# Substitutions in a minibinder against ribosomal protein bS20

The target is small ribosomal subunit protein bS20 from Planctomycetota.

Target sequence: MPNSKSAEKRVRQNKKQNAVNNHRKRLIKEGTRQFMNAVLEGDVVKAELQLRSATAILDRVAGKRTIHPNTAARRKSLLARKLNALRSPTANVVVTKPGKSKAKASKTA

Starting binder: SERETRREIRRTIREIERLYERFPPSSDYREPIFEAIRKIREAFEAGKDPAMTLMQAKLVKIYVEMVLQ

In silico complex, binder last:
């Protein structure tokens, strides 16, 4: 059996990879719960911290797919912009782009 | 104004619900997101702090969008 050692190595590698994937799923689920609890308690400052922490975990999980550092930086910048917009409602008005057919409301189906 | 804030809360909740339906039924995210939607609706109906409720809804929406990526 010339490949019995290789087959055993593959089984150990699959077991290790499954454990890593399960750990990441658990971190994501726990982070989601902590974030939602902070939001529901009305602790907006804590919720923002938990959101930034969860984003770092998600970027790290996606980094296994060779996400370019520039893509990760753009995601962090976009998240920061969205969070800042929550603190400054007038910035949200600017984002609505004057002249867009905003009056065309979403139809209720 | 409070009227505009309440309108925005309703809109944001609808957007979260639309995103929520995109998750597979077995997703671990569905239960905590559904609970968040329910609690935000309760806070909205209570009417105690519309500015806080809007912030809560927008934070939940940002998280749901991030997770769906």
């Amino acid at each position: 059996m010339p490949n019995s050692k290789s087959a055993e190595k593959r089984v150990r590698q699959n077991k290790k990879q499954n454990a890593v994937n399960n750990h990441r799923k658990r971190l994501i689920k726990e982070g989601t719960r902590q974030f939602m609890n902070a939001v529901l308690e009305g602790d907006v400052v804590k919720a923002e911290l938990q959101l930034r922490s969860a984003t770092a975990i998600l970027d790290r999980v996606a980094g296994k797919r060779t996400i370019h550092p520039n893509t990760a930086a753009r995601r962090k910048s976009l998240l920061a912009r969205k969070l800042n917009a929550l603190r400054s409602p007038t910035a949200n008005v600017v984002v609505t782009k004057p002249g867009k057919s905003k009056a065309k409301a979403s139809k209720t189906a | 104004s409070e009227r505009e804030t309440r309108r925005e809360i309703r809109r944001t909740i609808r957007e979260i619900e639309r995103l929520y339906e995109r998750f597979p039924p077995s997703s671990d995210y569905r239960e905590p997101i559904f609970e968040a939607i329910r609690k935000i609706r309760e806070a909205f109906e209570a009417g105690k702090d519309p500015a806080m409720t809007l912030m809560q809804a927008k934070l939940v929406k940002i998280y749901v969008e991030m997770v769906l990526q």

All structures and binding effects here come from computation, and none has been measured.

## Candidate 1: I62F

I62F, in the binder's third helix, leaves predicted binding essentially unchanged. Ile62 rests against the target's Lys82 and Leu86, while the larger phenylalanine keeps Lys82 and trades Leu86 for Leu78 and Leu79. As the pose shifts, binder Glu31 gains a salt bridge to target Arg33, and binder Glu65 loses its bridge to target Lys82. The gains and losses plausibly cancel, and the starting design remains the parent.

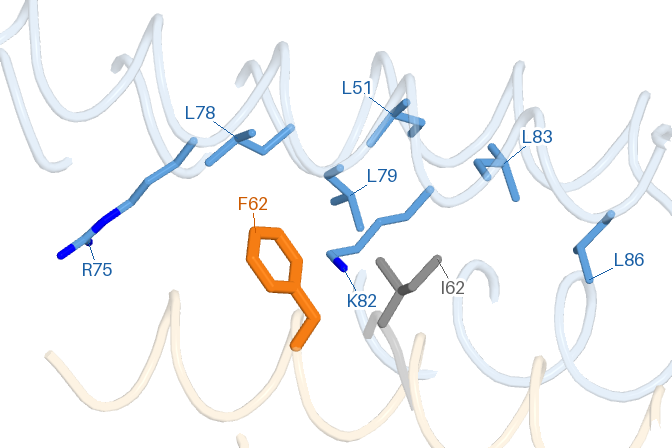
I62F, with the old side chain in gray, the new one in orange and target residues including Leu78, Leu79, Lys82 and Leu86 in blue. The close-ups each come from a single predicted structure, whose polar contacts are dashed; the text follows the consensus of the predictions, so the two can differ.

## Candidate 2: F34Y

With F34Y, in the second helix, the design performs about as well as the parent in silico. Neither ring makes a lasting contact with the target, so the added hydroxyl presumably has no partner there. Phe34 stays.

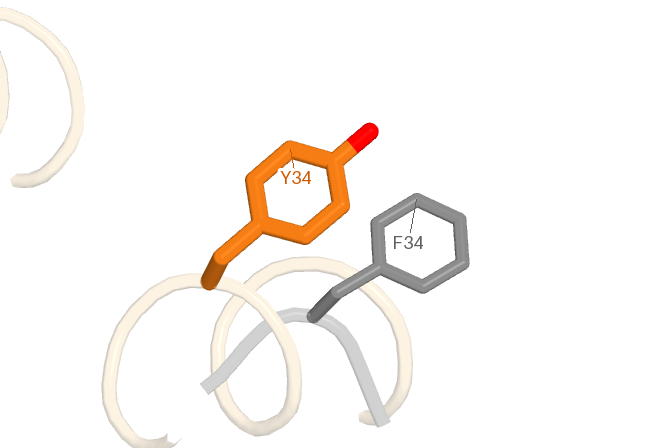
F34Y, with no target residue near enough to draw.

## Candidate 3: A43R

A43R is predicted to boost binding. Ala43, in the binder's second helix, has no consistent contact with the target, whereas arginine reaches target Leu40. Arginine carries its charge on a hydrocarbon stem that can lie against a leucine, so the benefit may come from reach. Binder Met52 loosens its contact with target Gly42, but this candidate becomes the parent.

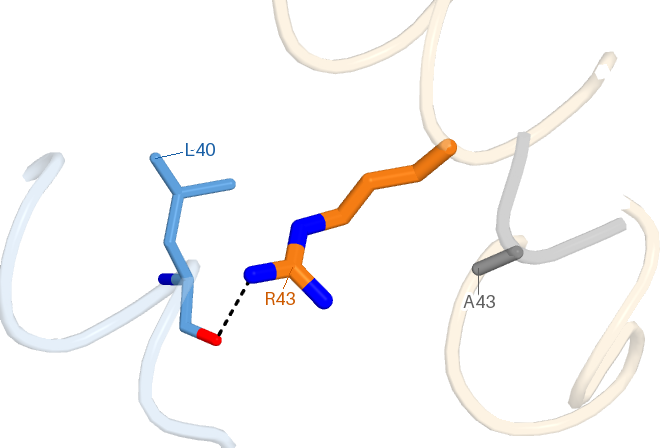
A43R beside target Leu40.

## Candidate 4: Y29M and M52A

When Y29M and M52A go in together, the modelled interaction gets much weaker. The binder's Tyr29 touches target Ile28 and Leu58, and methionine retains only Ile28. Alanine at 52 gives up a faint contact with target Gly42. Elsewhere, binder Met66 leaves target Leu79, although binder Glu31 gains a salt bridge to target Lys29. Losing the broad aromatic ring could be the main cost, but neither substitution is tested alone. Both are dropped.

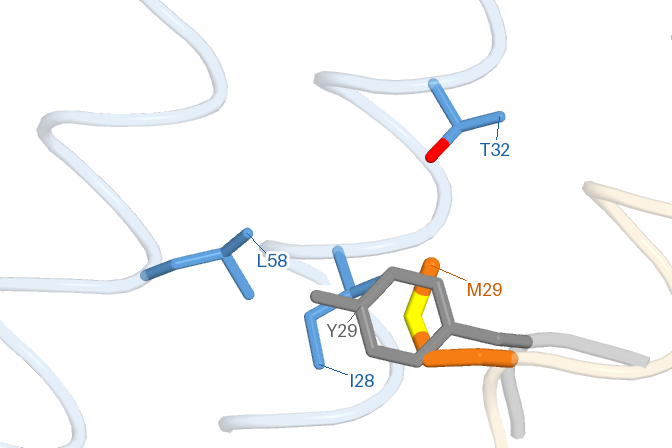
Y29M with target Ile28, Thr32 and Leu58.

## Candidate 5: K39M and I62D

The candidate carrying K39M and I62D outperforms the parent in silico. Binder Met39 lies against target Leu40, as the lysine did. At 62, isoleucine merely touched target Lys82, while aspartate also forms a salt bridge with it, taking over from binder Glu65.

The pose shifts, pairing binder Glu31 with target Lys29 and bringing binder Pro32 against target Arg33, while binder Tyr63 loses its hydrogen bond to target Thr32. Charge pairing at 62 is an attractive explanation, though this comparison cannot separate the substitutions. Both join A43R in the parent.

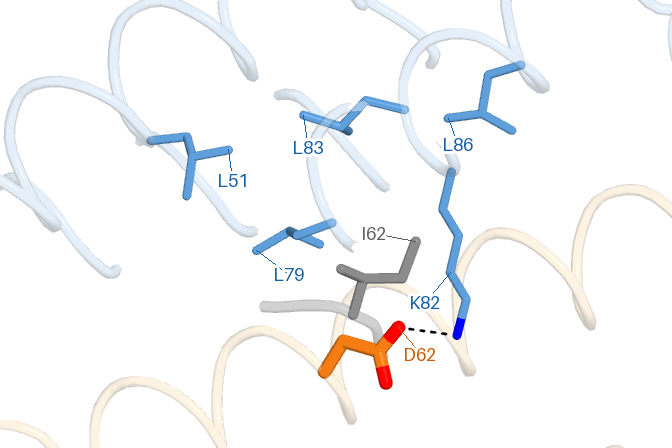
I62D with target Lys82 and nearby Leu51, Leu79, Leu83 and Leu86.

## Candidate 6: D62I

D62I, which restores isoleucine while keeping binder Met39, is predicted to diminish binding. Isoleucine touches target Leu51, Lys82 and Leu86 but cannot pair with the lysine's charge. The pose shifts again, and binder Glu65 and Tyr63 recover their earlier salt bridge and hydrogen bond without making up the difference. This reversal isolates Asp62 as useful in this background, probably through its salt bridge or the pose it encourages. The parent keeps it.

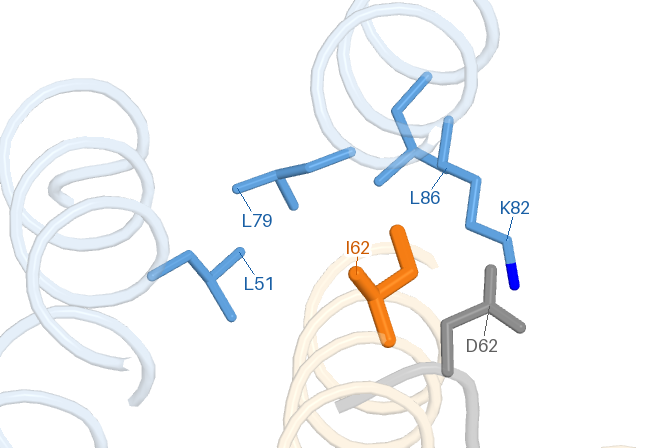
D62I with target Leu51, Leu79, Lys82 and Leu86.

## Candidate 7: L59R

With L59R, the design underperforms by a wide margin in silico. Leu59, on the binder's third helix, nestles among target Val39, Lys82, Leu83 and Leu86. The arginine variant cannot be placed reliably, so its contacts are unknown. A long, positive side chain is probably a poor match for a greasy patch bordered by lysine. The substitution is discarded.

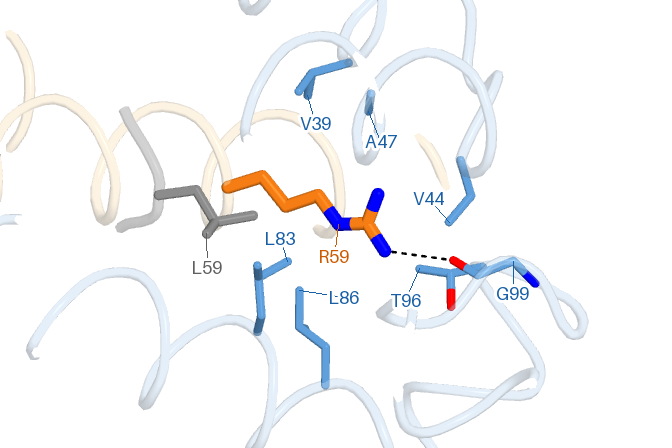
L59R with target residues including Val39, Val44, Leu83 and Leu86.

## Candidate 8: E31P and P32Q

E31P and P32Q together make the modelled interaction far weaker. In the parent, Glu31 forms a salt bridge with target Lys29, and Pro32 sits against target Lys29, Thr32 and Arg33. No dependable bound arrangement emerges for the variant. The pair removes an acid and moves a proline one step along the second helix, so either lost charge pairing or altered backbone shape could be responsible. Neither is kept.

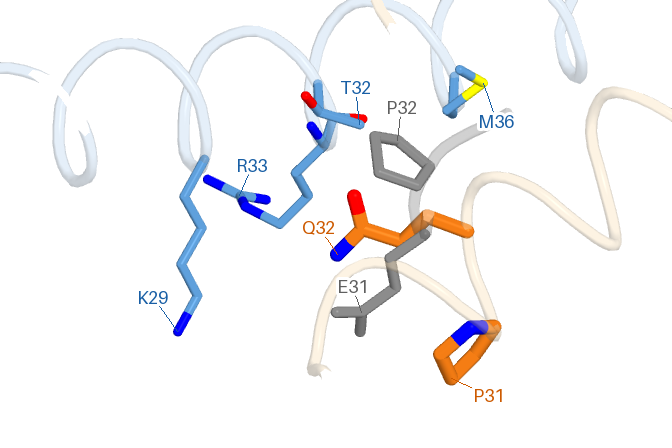
E31P and P32Q with target Lys29, Thr32, Arg33 and Met36.

## Candidate 9: Y63R

Y63R is predicted to diminish binding sharply. The binder's Tyr63 occupies a largely nonpolar site formed by target Thr32, Phe35, Met36, Leu51, Ala54 and Leu79. With arginine, the binder's position becomes uncertain. Exchanging a flat ring for a flexible, charged chain likely spoils the fit and puts a charge where it would be costly to bury. Tyr63 stays.

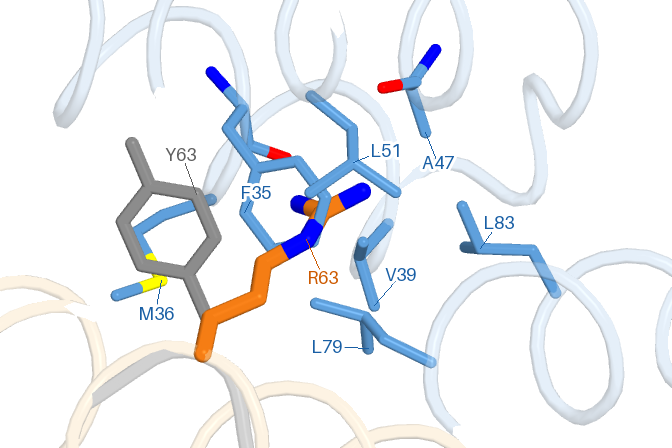
Y63R laid onto the parent's pose, with target residues including Phe35, Met36, Leu51 and Leu79.

## Candidate 10: P32V and E65N

Combining P32V with E65N gives a design that underperforms the parent in silico. Valine keeps proline's neighbors, target Lys29, Thr32 and Arg33, and asparagine only grazes target Arg75, as glutamate did. Elsewhere, binder Gln56 loses a hydrogen bond to the backbone of target Leu40, while binder Tyr63 regains one to target Thr32. These mixed changes do not clearly explain the result or point to either substitution, and both are left behind.

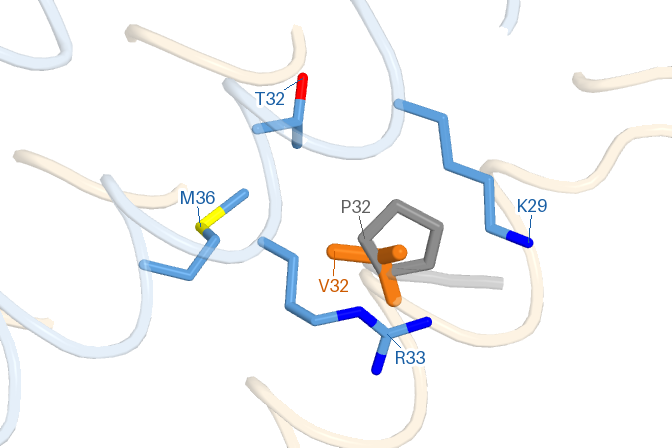
P32V with target Lys29, Thr32, Arg33 and Met36.

## Candidate 11: Q69I

After Q69I, at the binder's C-terminus, the modelled interaction gets weaker. Both side chains touch target Ile67 and Arg75, but only glutamine hydrogen-bonds to the arginine. Isoleucine has no side-chain oxygen to accept such a bond, which probably accounts for the decline. The parent retains Gln69.

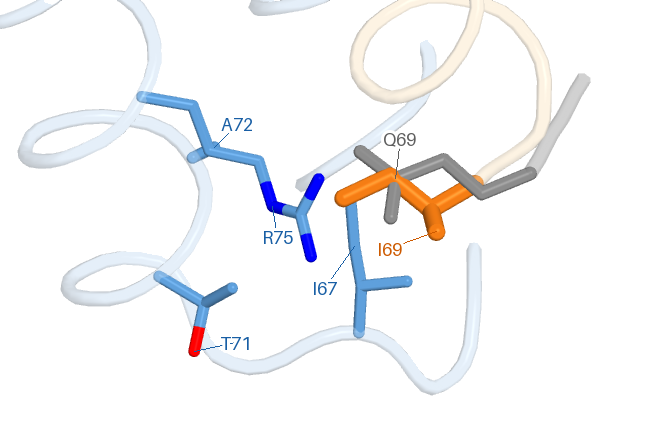
Q69I with target Ile67, Thr71, Ala72 and Arg75.

## Candidate 12: P32I

P32I on its own heavily underperforms in silico. Proline fits against target Lys29, Thr32 and Arg33, whereas the isoleucine variant has no trustworthy placement. Here the loss belongs to position 32 alone. Proline's compact ring or its constraint on the backbone may matter near the start of this helix, which would also fit the glutamine and valine results. Pro32 remains in the parent.

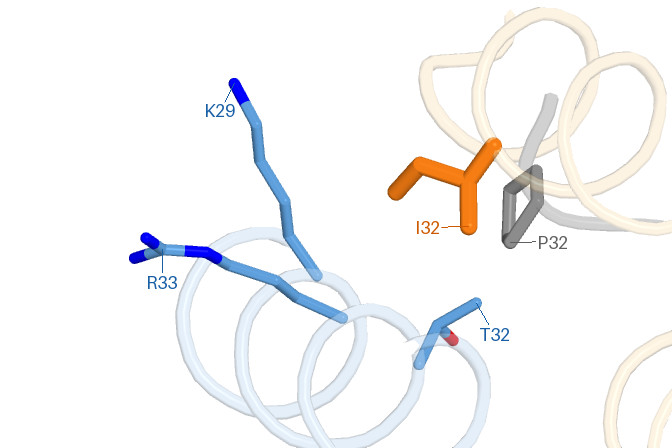
P32I with target Lys29, Thr32 and Arg33.

## Candidate 13: M52Y

M52Y makes no appreciable difference to predicted binding. Met52, early in the binder's third helix, only brushes target Leu86. Tyrosine makes fuller contact with it, and binder Asp62 picks up target Leu79. The added contact brings no evident benefit, perhaps because this position lies at the interface's rim. The parent is unchanged.

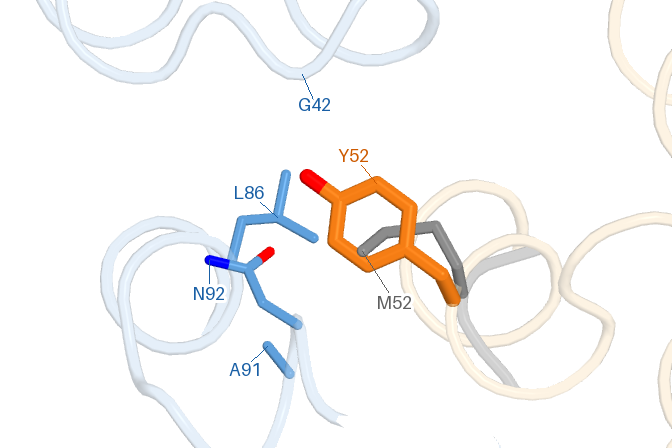
M52Y with target Gly42, Leu86, Ala91 and Asn92.

## Candidate 14: L59V

With L59V, the modelled interaction gets much stronger. Leucine contacts target Val39, Lys82, Leu83 and Leu86. The shorter valine keeps Val39 and Lys82, leaves both leucines and meets target Met36, with the binder adopting a different pose.

A smaller side chain that is still nonpolar may let the helices settle in a way that leucine obstructs. That reading also fits the poor result for the long, charged arginine, although the gain may be spread across the rearranged interface. Val59 is carried forward in the new parent.

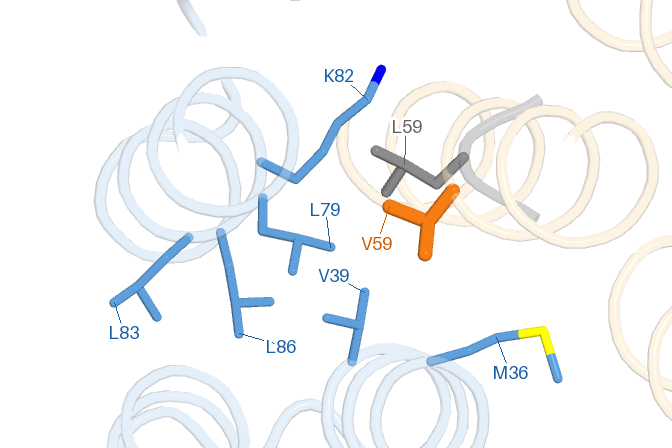
L59V with target residues including Met36, Val39, Lys82 and Leu86.

## Candidate 15: T5I and Y29N

T5I paired with Y29N is predicted to diminish binding. Thr5, in the binder's first helix, has a glancing contact with target Val94 that isoleucine does not maintain. At 29, tyrosine lies against target Lys29, while asparagine hydrogen-bonds to it in a shifted pose. The new bond may be worth less than the ring's surface, though T5I could also contribute. Neither goes forward.

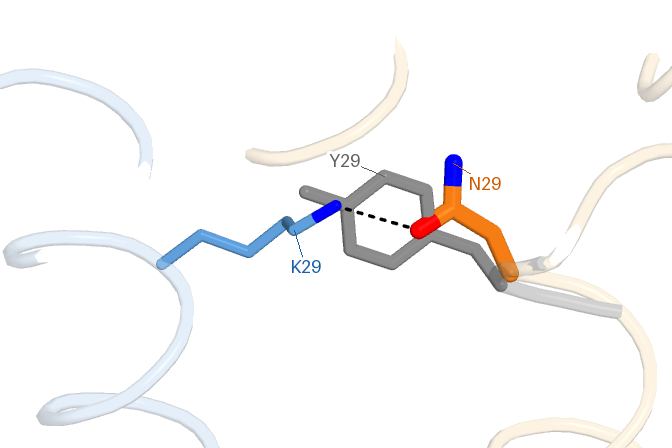
Y29N beside target Lys29.

## Candidate 16: Y29W and V67I

Together, Y29W and V67I leave the modelled interaction far weaker. In the parent, both positions touch target Lys29. Tryptophan instead meets target Ile28, Thr32 and Leu58, and isoleucine also moves to Leu58.

The shifted pose gives binder Glu31 salt bridges to target Lys29 and Arg33, but binder Met52, Met55 and Val59 lose contact with target Leu86, Val39 and Met36, respectively. Added bulk from one or both substitutions may lever the third helix out of its nonpolar seat. Both are rejected.

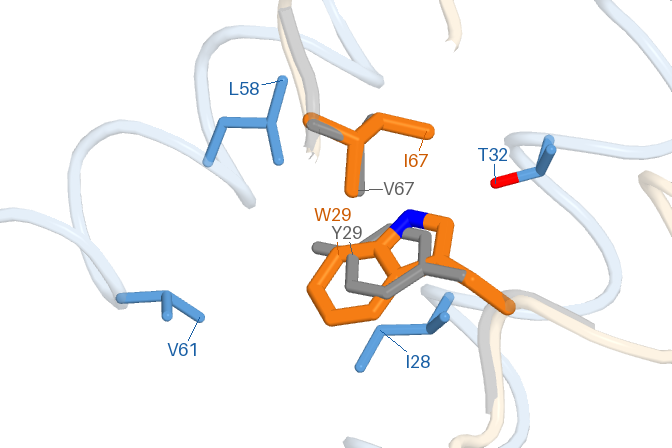
Y29W and V67I, with the old binder laid onto the new pose beside target Ile28, Thr32, Leu58 and Val61.

## Candidate 17: Y63D

The Y63D candidate severely underperforms in silico. In the parent's current pose, Tyr63 lies across target Thr32, Arg33 and Met36. Aspartate might seem a natural partner for that arginine, but the prediction settles on no convincing complex. As with Y63R, losing the ring and introducing a charge are the likely problems. Tyrosine is retained.

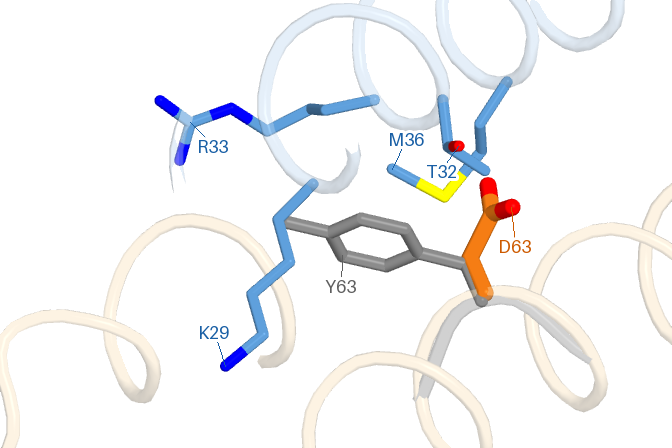
Y63D laid onto the parent's pose, with target Lys29, Thr32, Arg33 and Met36.

## Candidate 18: P32A and Y63L

P32A with Y63L is predicted to diminish binding greatly. The parent's Pro32 and Tyr63 both touch target Arg33, and the tyrosine also covers target Thr32 and Met36. The variant's placement is too uncertain to assign contacts. Leucine may be an inadequate stand-in for the ring, but position 32 is also sensitive, so the blame cannot be divided. The parent stands.

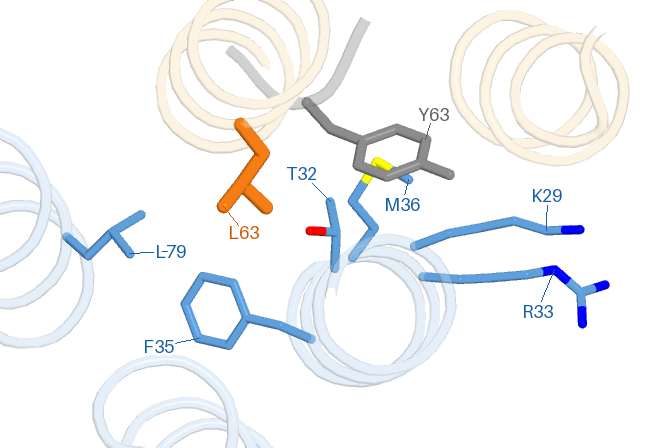
Y63L with target residues including Thr32, Arg33, Phe35 and Met36.

## The resulting design

The best design is candidate 14, which carries K39M, A43R, L59V and I62D. It far outperforms the starting binder in silico, and its interface is predicted with confidence.

Final binder: SERETRREIRRTIREIERLYERFPPSSDYREPIFEAIRMIRERFEAGKDPAMTLMQAKVVKDYVEMVLQ

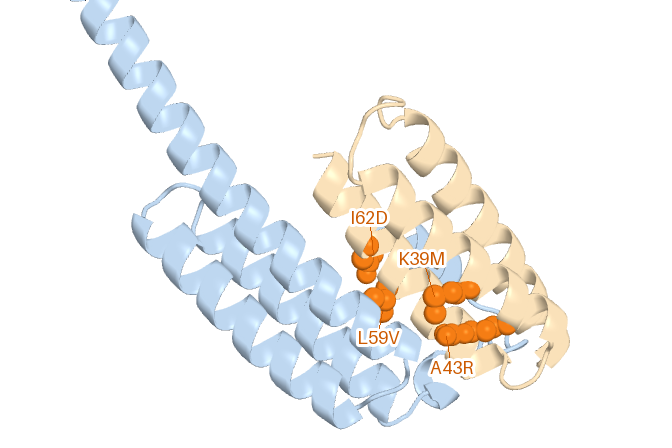
The final complex, with the target in pale blue, the binder in pale orange and the side chains that differ from the start as orange spheres.

## What this target wants from a binder

The predictions favor a mostly nonpolar face on the binder's third helix. Met52, Met55, Val59 and Val60 together cover target Met36, Val39, Leu40 and Leu86, while binder Tyr63, Met66 and Val67 extend the interface toward target Lys29 and Thr32. Position 59 does best with a small hydrophobic side chain, and position 63 with its aromatic ring.

Around that face, the models favor well-placed polar groups: an acid at 62 for target Lys82, glutamine at 69 for target Arg75, and a long arginine at 43, which ends up hydrogen-bonding to the backbone of target Leu40. Binder Gln56 bonds to the same stretch of backbone, though it is never varied. On the second helix, proline is preferred at 32, and tyrosine looks worth keeping at 29, on the evidence of paired substitutions only. Binder Met39 has no demonstrated benefit of its own.

The predictions argue against arginine at 59, either charge at 63, replacing Pro32, and enlarging 29 and 67 together. They also suggest judging each new contact by what it displaces, since added salt bridges can accompany a much weaker modelled interaction when the nonpolar fit is disturbed.